Q: What is the target, and where does the binder sit?

A: The target is sarcosine oxidase subunit gamma from Gammaproteobacteria. The site combines a long loop near its N-terminus, a strand with the short helix that follows it, and the start of a helix near its C-terminus. All structures and binding outcomes here are computed, not measured.

Q: The target sequence is: MEMSDSKNKIEPIFRSTFDPVTDADGFLINQKNLISLEVTGHSLIVLRTSASSKNNTKAAKDIFNLKLPGTLEITSGDNDSKCFWVSPDEFWILLSRNHKIEIEEKLSSLPKGISISDNSGAYGIIEFLGDQTNNLLARWMSYDIEGSLKDGKAVSTTFGQAPVFVYRDKKSLFMMVRHSFSHYVAGLLKDSAKRL

The starting minibinder, 78 residues long, is: GKKKYNVSYEEHVEVKLTEEQLEEILTKPEELLKKIYKKTIEVFKEKYPKGEYFFSPIYYVFKYGDEYYVSFELTIRV

Computed backbone of the complex, before any changes:
Amino acid sequence: MEMSDSKNKIEPIFRSTFDPVTDADGFLINQKNLISLEVTGHSLIVLRTSASSKNNTKAAKDIFNLKLPGTLEITSGDNDSKCFWVSPDEFWILLSRNHKIEIEEKLSSLPKGISISDNSGAYGIIEFLGDQTNNLLARWMSYDIEGSLKDGKAVSTTFGQAPVFVYRDKKSLFMMVRHSFSHYVAGLLKDSAKRL
Amino acid sequence: GKKKYNVSYEEHVEVKLTEEQLEEILTKPEELLKKIYKKTIEVFKEKYPKGEYFFSPIYYVFKYGDEYYVSFELTIRV
């Protein structure tokens, strides 16, 4: 006899970070001079390295085909991959899901002094476009993104009580958010959008 | 010789709650969370059969639409 009673059912669910709070096209906000949407199809790798080791630079090149960026900078690689400086010994690498699958085997042979955390399942990314982006974010952002965040730079900060990582690329601002804060961040964004 | 490395995976998981499970998680969650974590490990073992599983002590209960969920994070070290 099959148990069909939902009382006994425990089913883990896997979704994109903002799926419950976006429309069918992935938008959190879609109005005049302001859109925000979830970025999908990425993998996020956290590389922790000794800042003084040339092995770290070589490993980044050999595994990811990337150069490690300088302070608060972003480097770019093949297939729109990016590497972000977060701290002297911590770098975040954003790459496509397919690219990450191709390099998965290389991760089993990392040099000593290097550790990897694949945070793809714990973070989501929101893209913001439009002239109202700074006004949307200013109420809850603790960092002065309009005055202080330069093109091609990235910073760790807070949005309300949520830790976020923000960067500019081309005409967009991006915010990386831990999945557990997704509803909280979306709520603050939607509230701010009503006040524009 | 080859060097040993530290590779981990960070995952976010959600589980839909029945009305009875919602009351349980809000009043005396420990036994239900243990069952949820055990099932979560079973799901991830297909991909990470030799992984070590570490659950965050923080979890969230939230409503979306007409349904309730618990969410939590885990680290899988391989």

Each trial alters the parent, the best design so far. The first combines Tyr9Phe, Glu10Asp and Gln21Arg. What happens?

A: In the binder's first strand, Tyr9 rests against target Asp118, while Glu10 touches target Asn119 and forms backbone hydrogen bonds with Asp118 and Ala122. Gln21, in its first helix, hydrogen-bonds to the backbone of target Lys7. The variant is a poorer predicted binder and is dropped. It has no reliable placement, and no single substitution can be blamed.

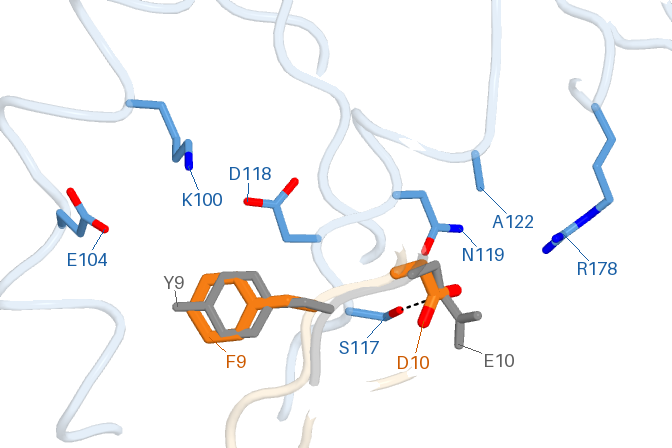
Glu10Asp and Tyr9Phe near target Glu104, Asp118 and Arg178, with old side chains gray, new ones orange and target residues blue. Each close-up shows one of several predicted models, with close polar atoms joined by dashes; the discussion ignores those that don't recur across predictions.

Q: What about Glu20Tyr, in the first helix?

A: Glu20 forms a salt bridge with target Lys7. The variant scores about level with the parent, which stays. Tyrosine finds no lasting contact, suggesting that the salt bridge contributes little.

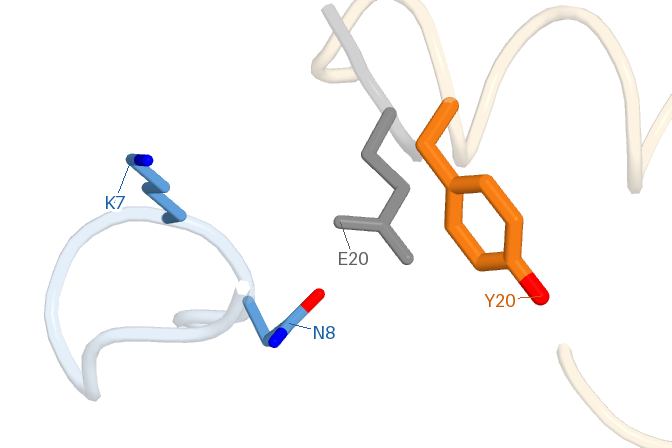
Glu20Tyr beside target Lys7 and Asn8.

Q: And Glu11Asp, in the first strand?

A: Glu11 only grazes target Gly121. This substitution is predicted to strengthen binding and is carried forward. Aspartate brushes target Gly121 and Ala122. Elsewhere, binder Val7 gains contact with target Ile116, and binder His12 gains hydrogen bonds to the backbones of target Arg15 and Gly121. The shorter side chain may let the strand settle more snugly.

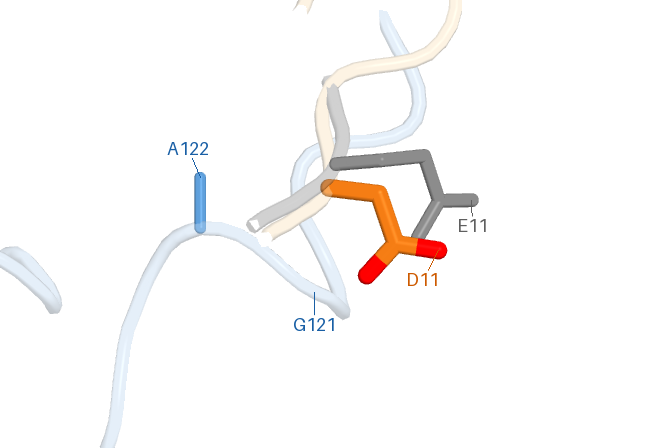
Glu11Asp beside target Gly121 and Ala122.

Q: What does Glu14Gln do, further along that strand?

A: Glu14 pairs its backbone with target Ile13 and lies against target Arg15 in a salt bridge. The variant scores far below the parent and is discarded, with no dependable bound structure. Glutamine is similar in size but neutral, so the charge facing the arginine probably matters.

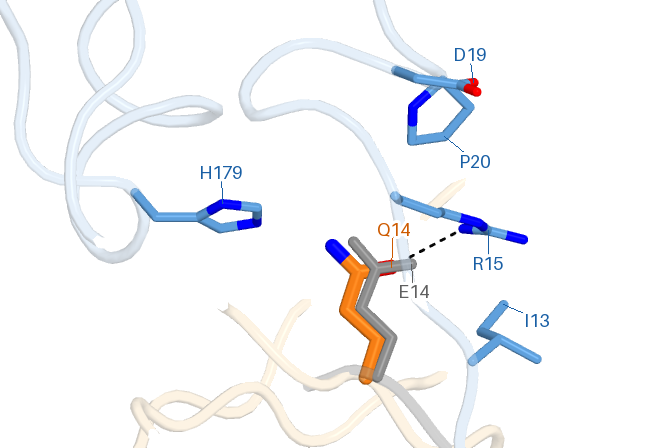
Glu14Gln near target Ile13, Arg15 and His179.

Q: How does His12Tyr fare?

A: His12 touches target His179 and hydrogen-bonds to the backbones of target Arg15 and Gly121. By the model, the variant is much less likely to bind, so histidine stays. The new contacts are uncertain, but tyrosine is probably too long to reproduce those bonds in the same space.

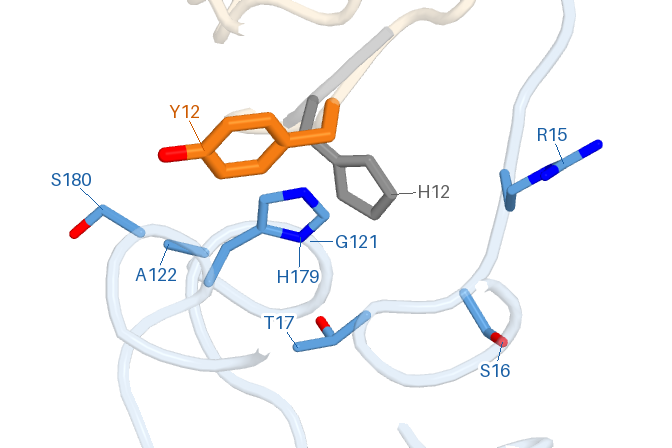
His12Tyr among target Arg15, Gly121 and His179.

Q: What about Glu73Gln, in the fourth strand?

A: Glu73 forms a salt bridge with target Arg178, touches His179 and hydrogen-bonds to the backbone of Ser180. The substitution is predicted to destabilize the complex greatly and is rejected. No trustworthy arrangement emerges. An amide can still hydrogen-bond, so losing the negative charge is the likely cause.

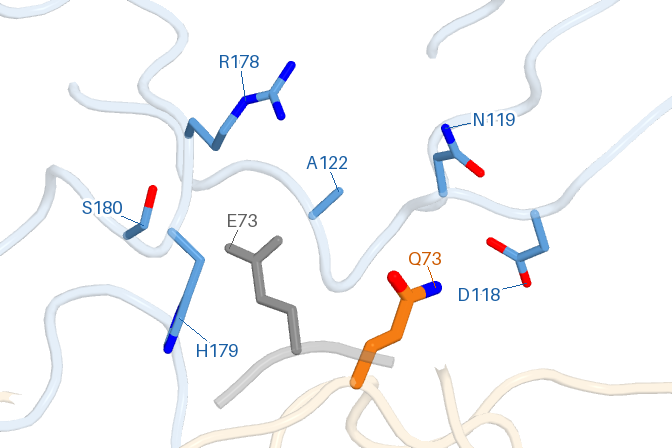
Glu73Gln facing target Arg178, His179 and Ser180.

Q: And Lys39Ala, in the second helix?

A: Lys39 lies against target Ile10 and Pro12. The variant scores above the parent and replaces it. Alanine touches the same residues, so the contacts alone do not explain the gain. A small, helix-favoring side chain may suit this nonpolar patch better than a long, charged one.

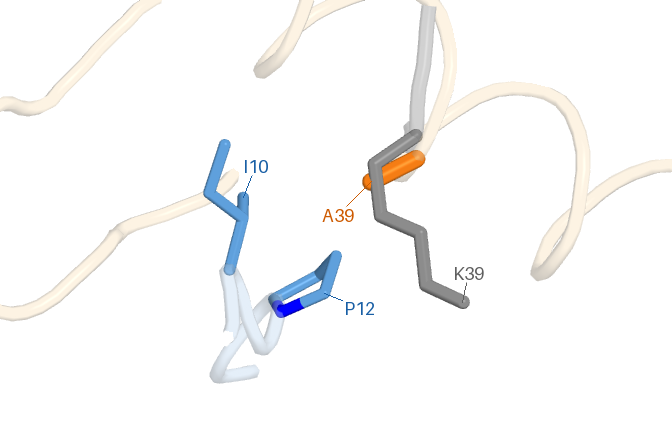
Lys39Ala beside target Ile10 and Pro12.

Q: What happens with Glu73Asn?

A: Glu73 still engages target Arg178, His179 and Ser180. The variant is a far poorer predicted binder and is set aside, with no credible placement. Asparagine is shorter than glutamine, but both are neutral, which again points to charge.

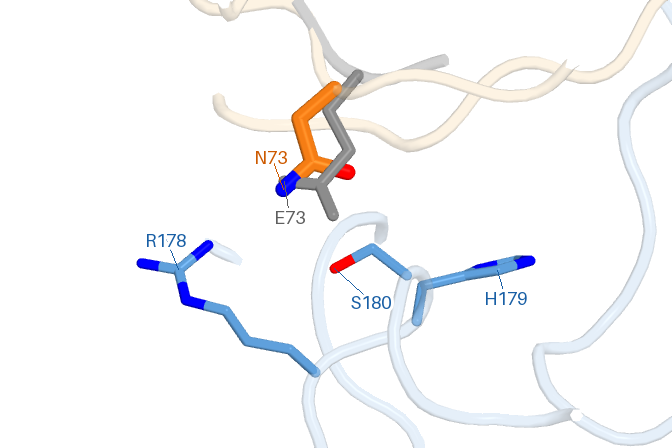
Glu73Asn facing target Arg178, His179 and Ser180.

Q: What about Lys16Arg, in the first strand?

A: Lys16 makes only glancing contact with target Ile13. Predicted binding is essentially unchanged, and the parent stands. Arginine skims target Glu11 and Ile13, while binder Ala39 loses target Pro12 and binder Val7 picks up Ile116, a contact the parent had lost. The position seems peripheral.

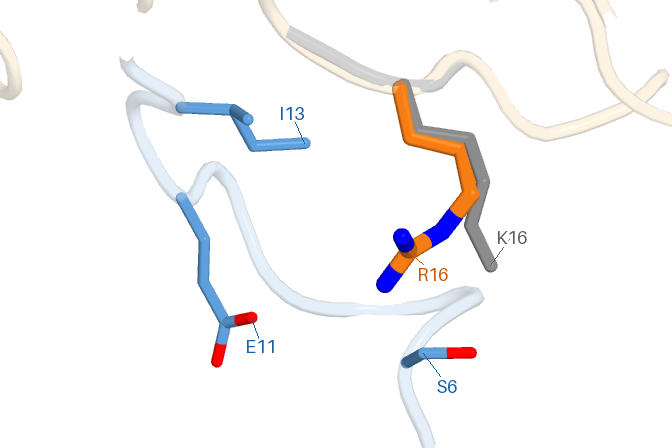
Lys16Arg near target Ser6, Glu11 and Ile13.

Q: How do Asp11Val, His12Met and Val15Asp fare together?

A: Asp11 brushes target Gly121 and Ala122, His12 contacts target Arg15, Thr17, Gly121 and His179, and Val15 leans on target Ile10. The combination is predicted to weaken binding sharply and is dropped. Its bound position is unresolved. Losing histidine's hydrogen bonds or putting a charge against isoleucine could each hurt, but the trial separates none of the substitutions.

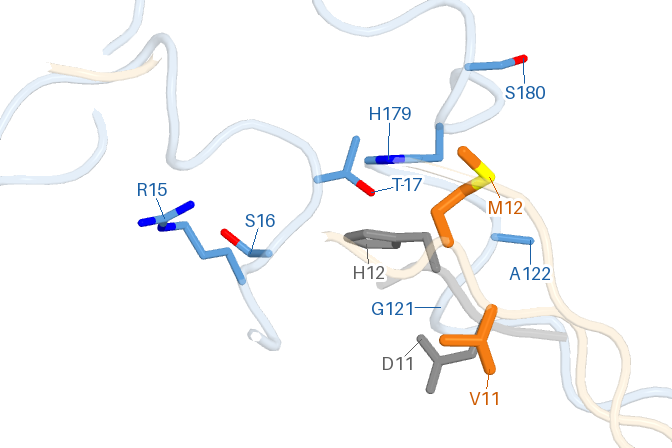
His12Met and Asp11Val, laid onto the parent's pose, near target Arg15, Gly121 and His179.

Q: And Val15Tyr alone?

A: Val15 sits against target Ile10. The variant scores about the same as the parent and is not adopted. Tyrosine spreads across target Ile10, Glu11 and Pro12, and binder Val7 reaches target Ile116, but binder Ala39 loses Pro12. There seems to be room for a ring, with gains and losses perhaps cancelling.

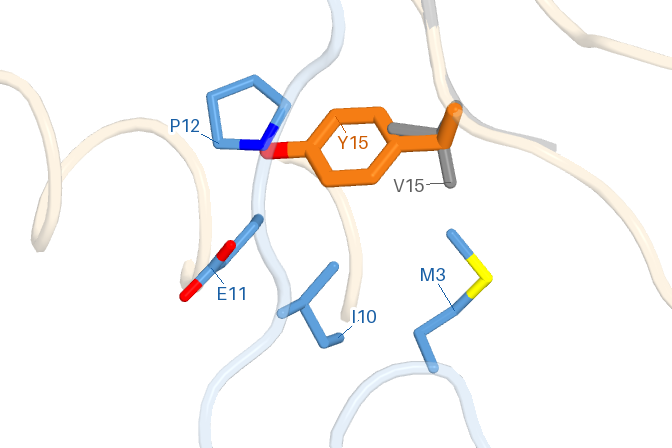
Val15Tyr beside target Ile10, Glu11 and Pro12.

Q: What does Glu10Gln do?

A: Glu10 now pairs its backbone with target Asp118 and Gly121, touches Asn119 and forms a salt bridge with Arg178. The variant is a comparable predicted binder, so the parent remains. Glutamine keeps the pairing and packing and hydrogen-bonds to target Arg178, while binder Val7 again meets target Ile116. Charge appears dispensable here, unlike at binder position 73, which faces the same arginine.

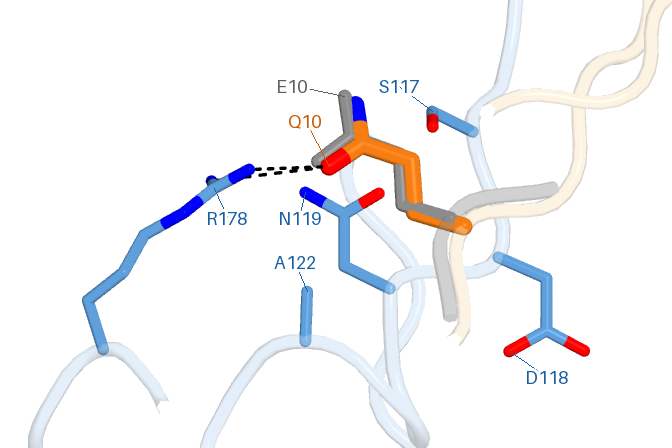
Glu10Gln near target Asp118, Asn119 and Arg178.

Q: What about Tyr69Pro, in the fourth strand?

A: Tyr69 covers target Ile13 and Arg15, hydrogen-bonding to the latter. The variant scores below the parent and is discarded. Proline makes no persistent target contact, and binder Tyr60 loses its interactions with target His179 and His183. Besides removing the ring's contacts, proline may distort the strand, since it lacks a backbone amide hydrogen.

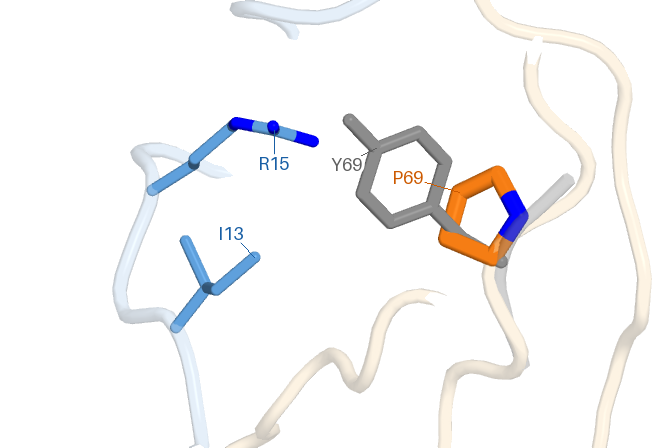
Tyr69Pro beside target Ile13 and Arg15.

Q: And Gly51Ala, in a loop?

A: Gly51 has no consistent contact with the target. The variant is a better predicted binder and becomes the parent. Alanine also stays clear, but binder Asp11, Val13 and Val15 gain contacts with target Phe14, Ile13 and Pro12, respectively. Binder His12 loses target Thr17 and its backbone pairing with Gly121, and binder Ala39 loses target Ile10. Alanine might stiffen the loop, though no direct contact explains the gain.

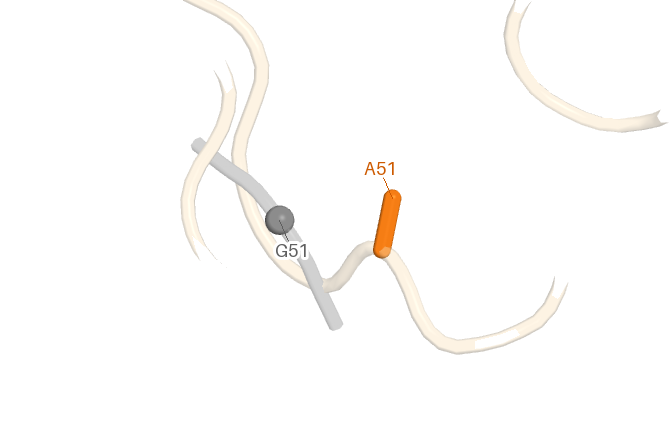
Gly51Ala, with no target residue close enough to be drawn.

Q: What comes of combining Val7Ile, Lys16Arg and Gln21Met?

A: Val7, in the loop before the first strand, touches target Leu110. Lys16 has no regular partner, and Gln21 grazes target Ser6, Lys9 and Ile10. Predicted binding hardly moves, and the parent stays. Isoleucine shifts to target Leu107, methionine meets target Asn8, and binder Glu10 gains target Ala122, while arginine remains unengaged. These may simply be equivalent trades.

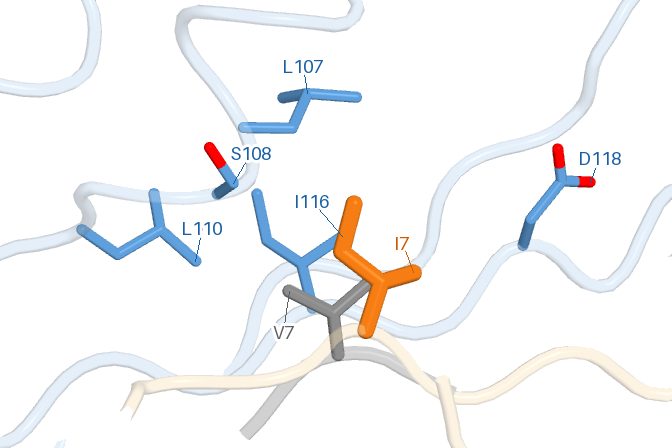
Val7Ile among target Leu107, Leu110 and Ile116.

Q: How about Lys2Leu, Thr40Lys and Lys47His?

A: Lys2, in a loop, holds no lasting target contact. In the second helix, Thr40 skims target Pro12 and Lys47 rests on target Phe14. This variant is far less likely to bind, by the model, and is rejected. It cannot be placed reliably. A new charge near the proline or altered packing on the phenylalanine could be responsible, but neither is isolated.

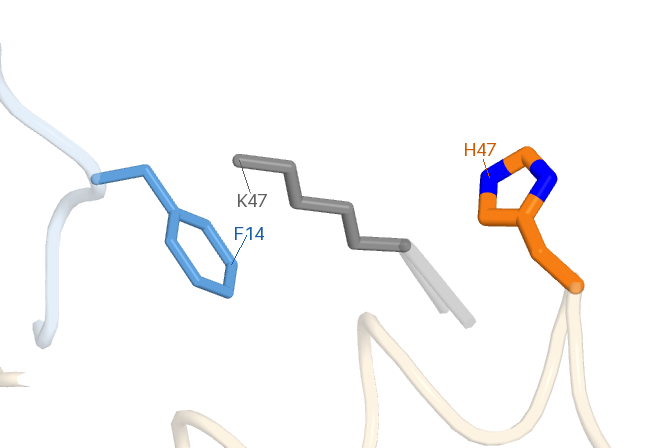
Lys47His, laid onto the parent's pose, beside target Phe14.

Q: And Val7Ile with Thr18Ser and Phe62Leu?

A: Val7 touches target Leu110, loop residue Thr18 has no stable partner, and Phe62, in the third strand, lies against target His183. The set is predicted to stabilize the complex and is kept. Isoleucine contacts target Leu107 and Ile116, serine hydrogen-bonds to target Asn8, and leucine only brushes His183.

Binder Gln21 also gains a hydrogen bond to the backbone of target Asn8, and binder Glu10 and Tyr69 gain packing with target Ala122 and Arg15, respectively. Binder Asn6 loses its backbone pairing with target Ile116. Added nonpolar packing and hydrogen bonds may outweigh that loss, but no substitution earns the credit alone, and Val7Ile brings no net gain with its earlier partners.

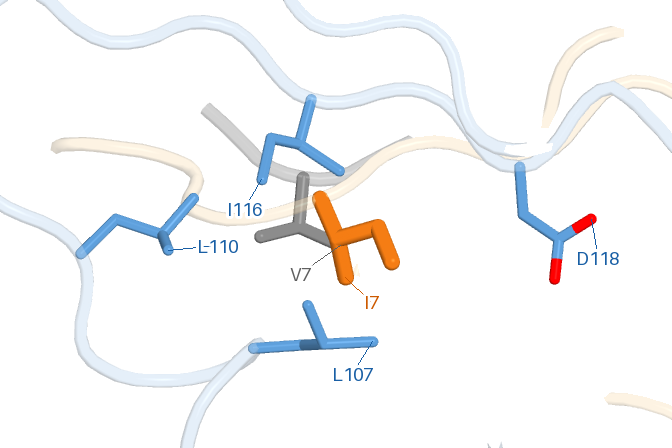
Val7Ile near target Leu107, Leu110, Ile116 and Asp118.

Q: Which design comes out best overall?

A: The one carrying Val7Ile, Glu11Asp, Thr18Ser, Lys39Ala, Gly51Ala and Phe62Leu. It is a far better predicted binder than the start, and its interface is modelled with confidence.

Its sequence is: GKKKYNISYEDHVEVKLSEEQLEEILTKPEELLKKIYKATIEVFKEKYPKAEYFFSPIYYVLKYGDEYYVSFELTIRV

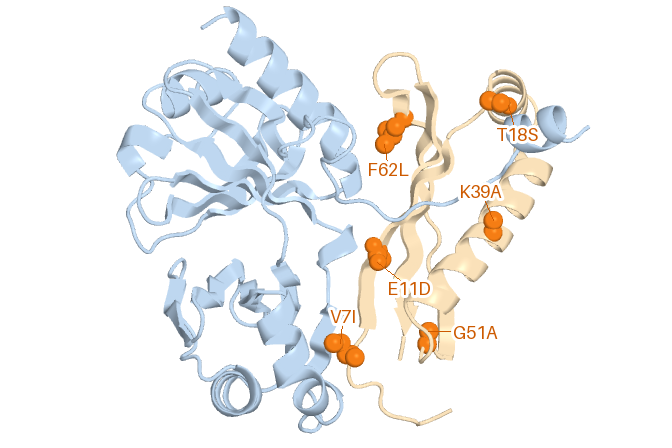
The whole final complex, with the target pale blue, the binder pale orange and side chains that differ from the start as orange spheres.

Q: What does this target want from a binder?

A: The predictions favor a first strand whose backbone pairs with target Asp118, Gly121 and Ile13, through binder positions 8, 10 and 14. They favor glutamates at binder positions 14 and 73, facing target Arg15 and Arg178, and histidine at position 12 to hydrogen-bond with the target backbone. Tyrosine at binder position 69, lying on target Arg15, is preferred to proline.

Around that polar center, they favor nonpolar cover for target Ile10, Pro12 and Phe14, supplied by binder Val13, Val15, Ile36, Val43 and Phe44. In the binder, alanine is preferred to lysine at 39 and to glycine at 51, and aspartate to glutamate at 11. Ile7, Ser18 and Leu62 are supported only as a set, while positions 10, 15, 16 and 20 each tolerate an alternative without benefit.

The predictions argue against neutralizing binder Glu14 or Glu73, replacing His12 with a bulkier ring, or putting proline in the fourth strand. More tentatively, they discourage adding charge against the nonpolar stretch of the target's N-terminal loop.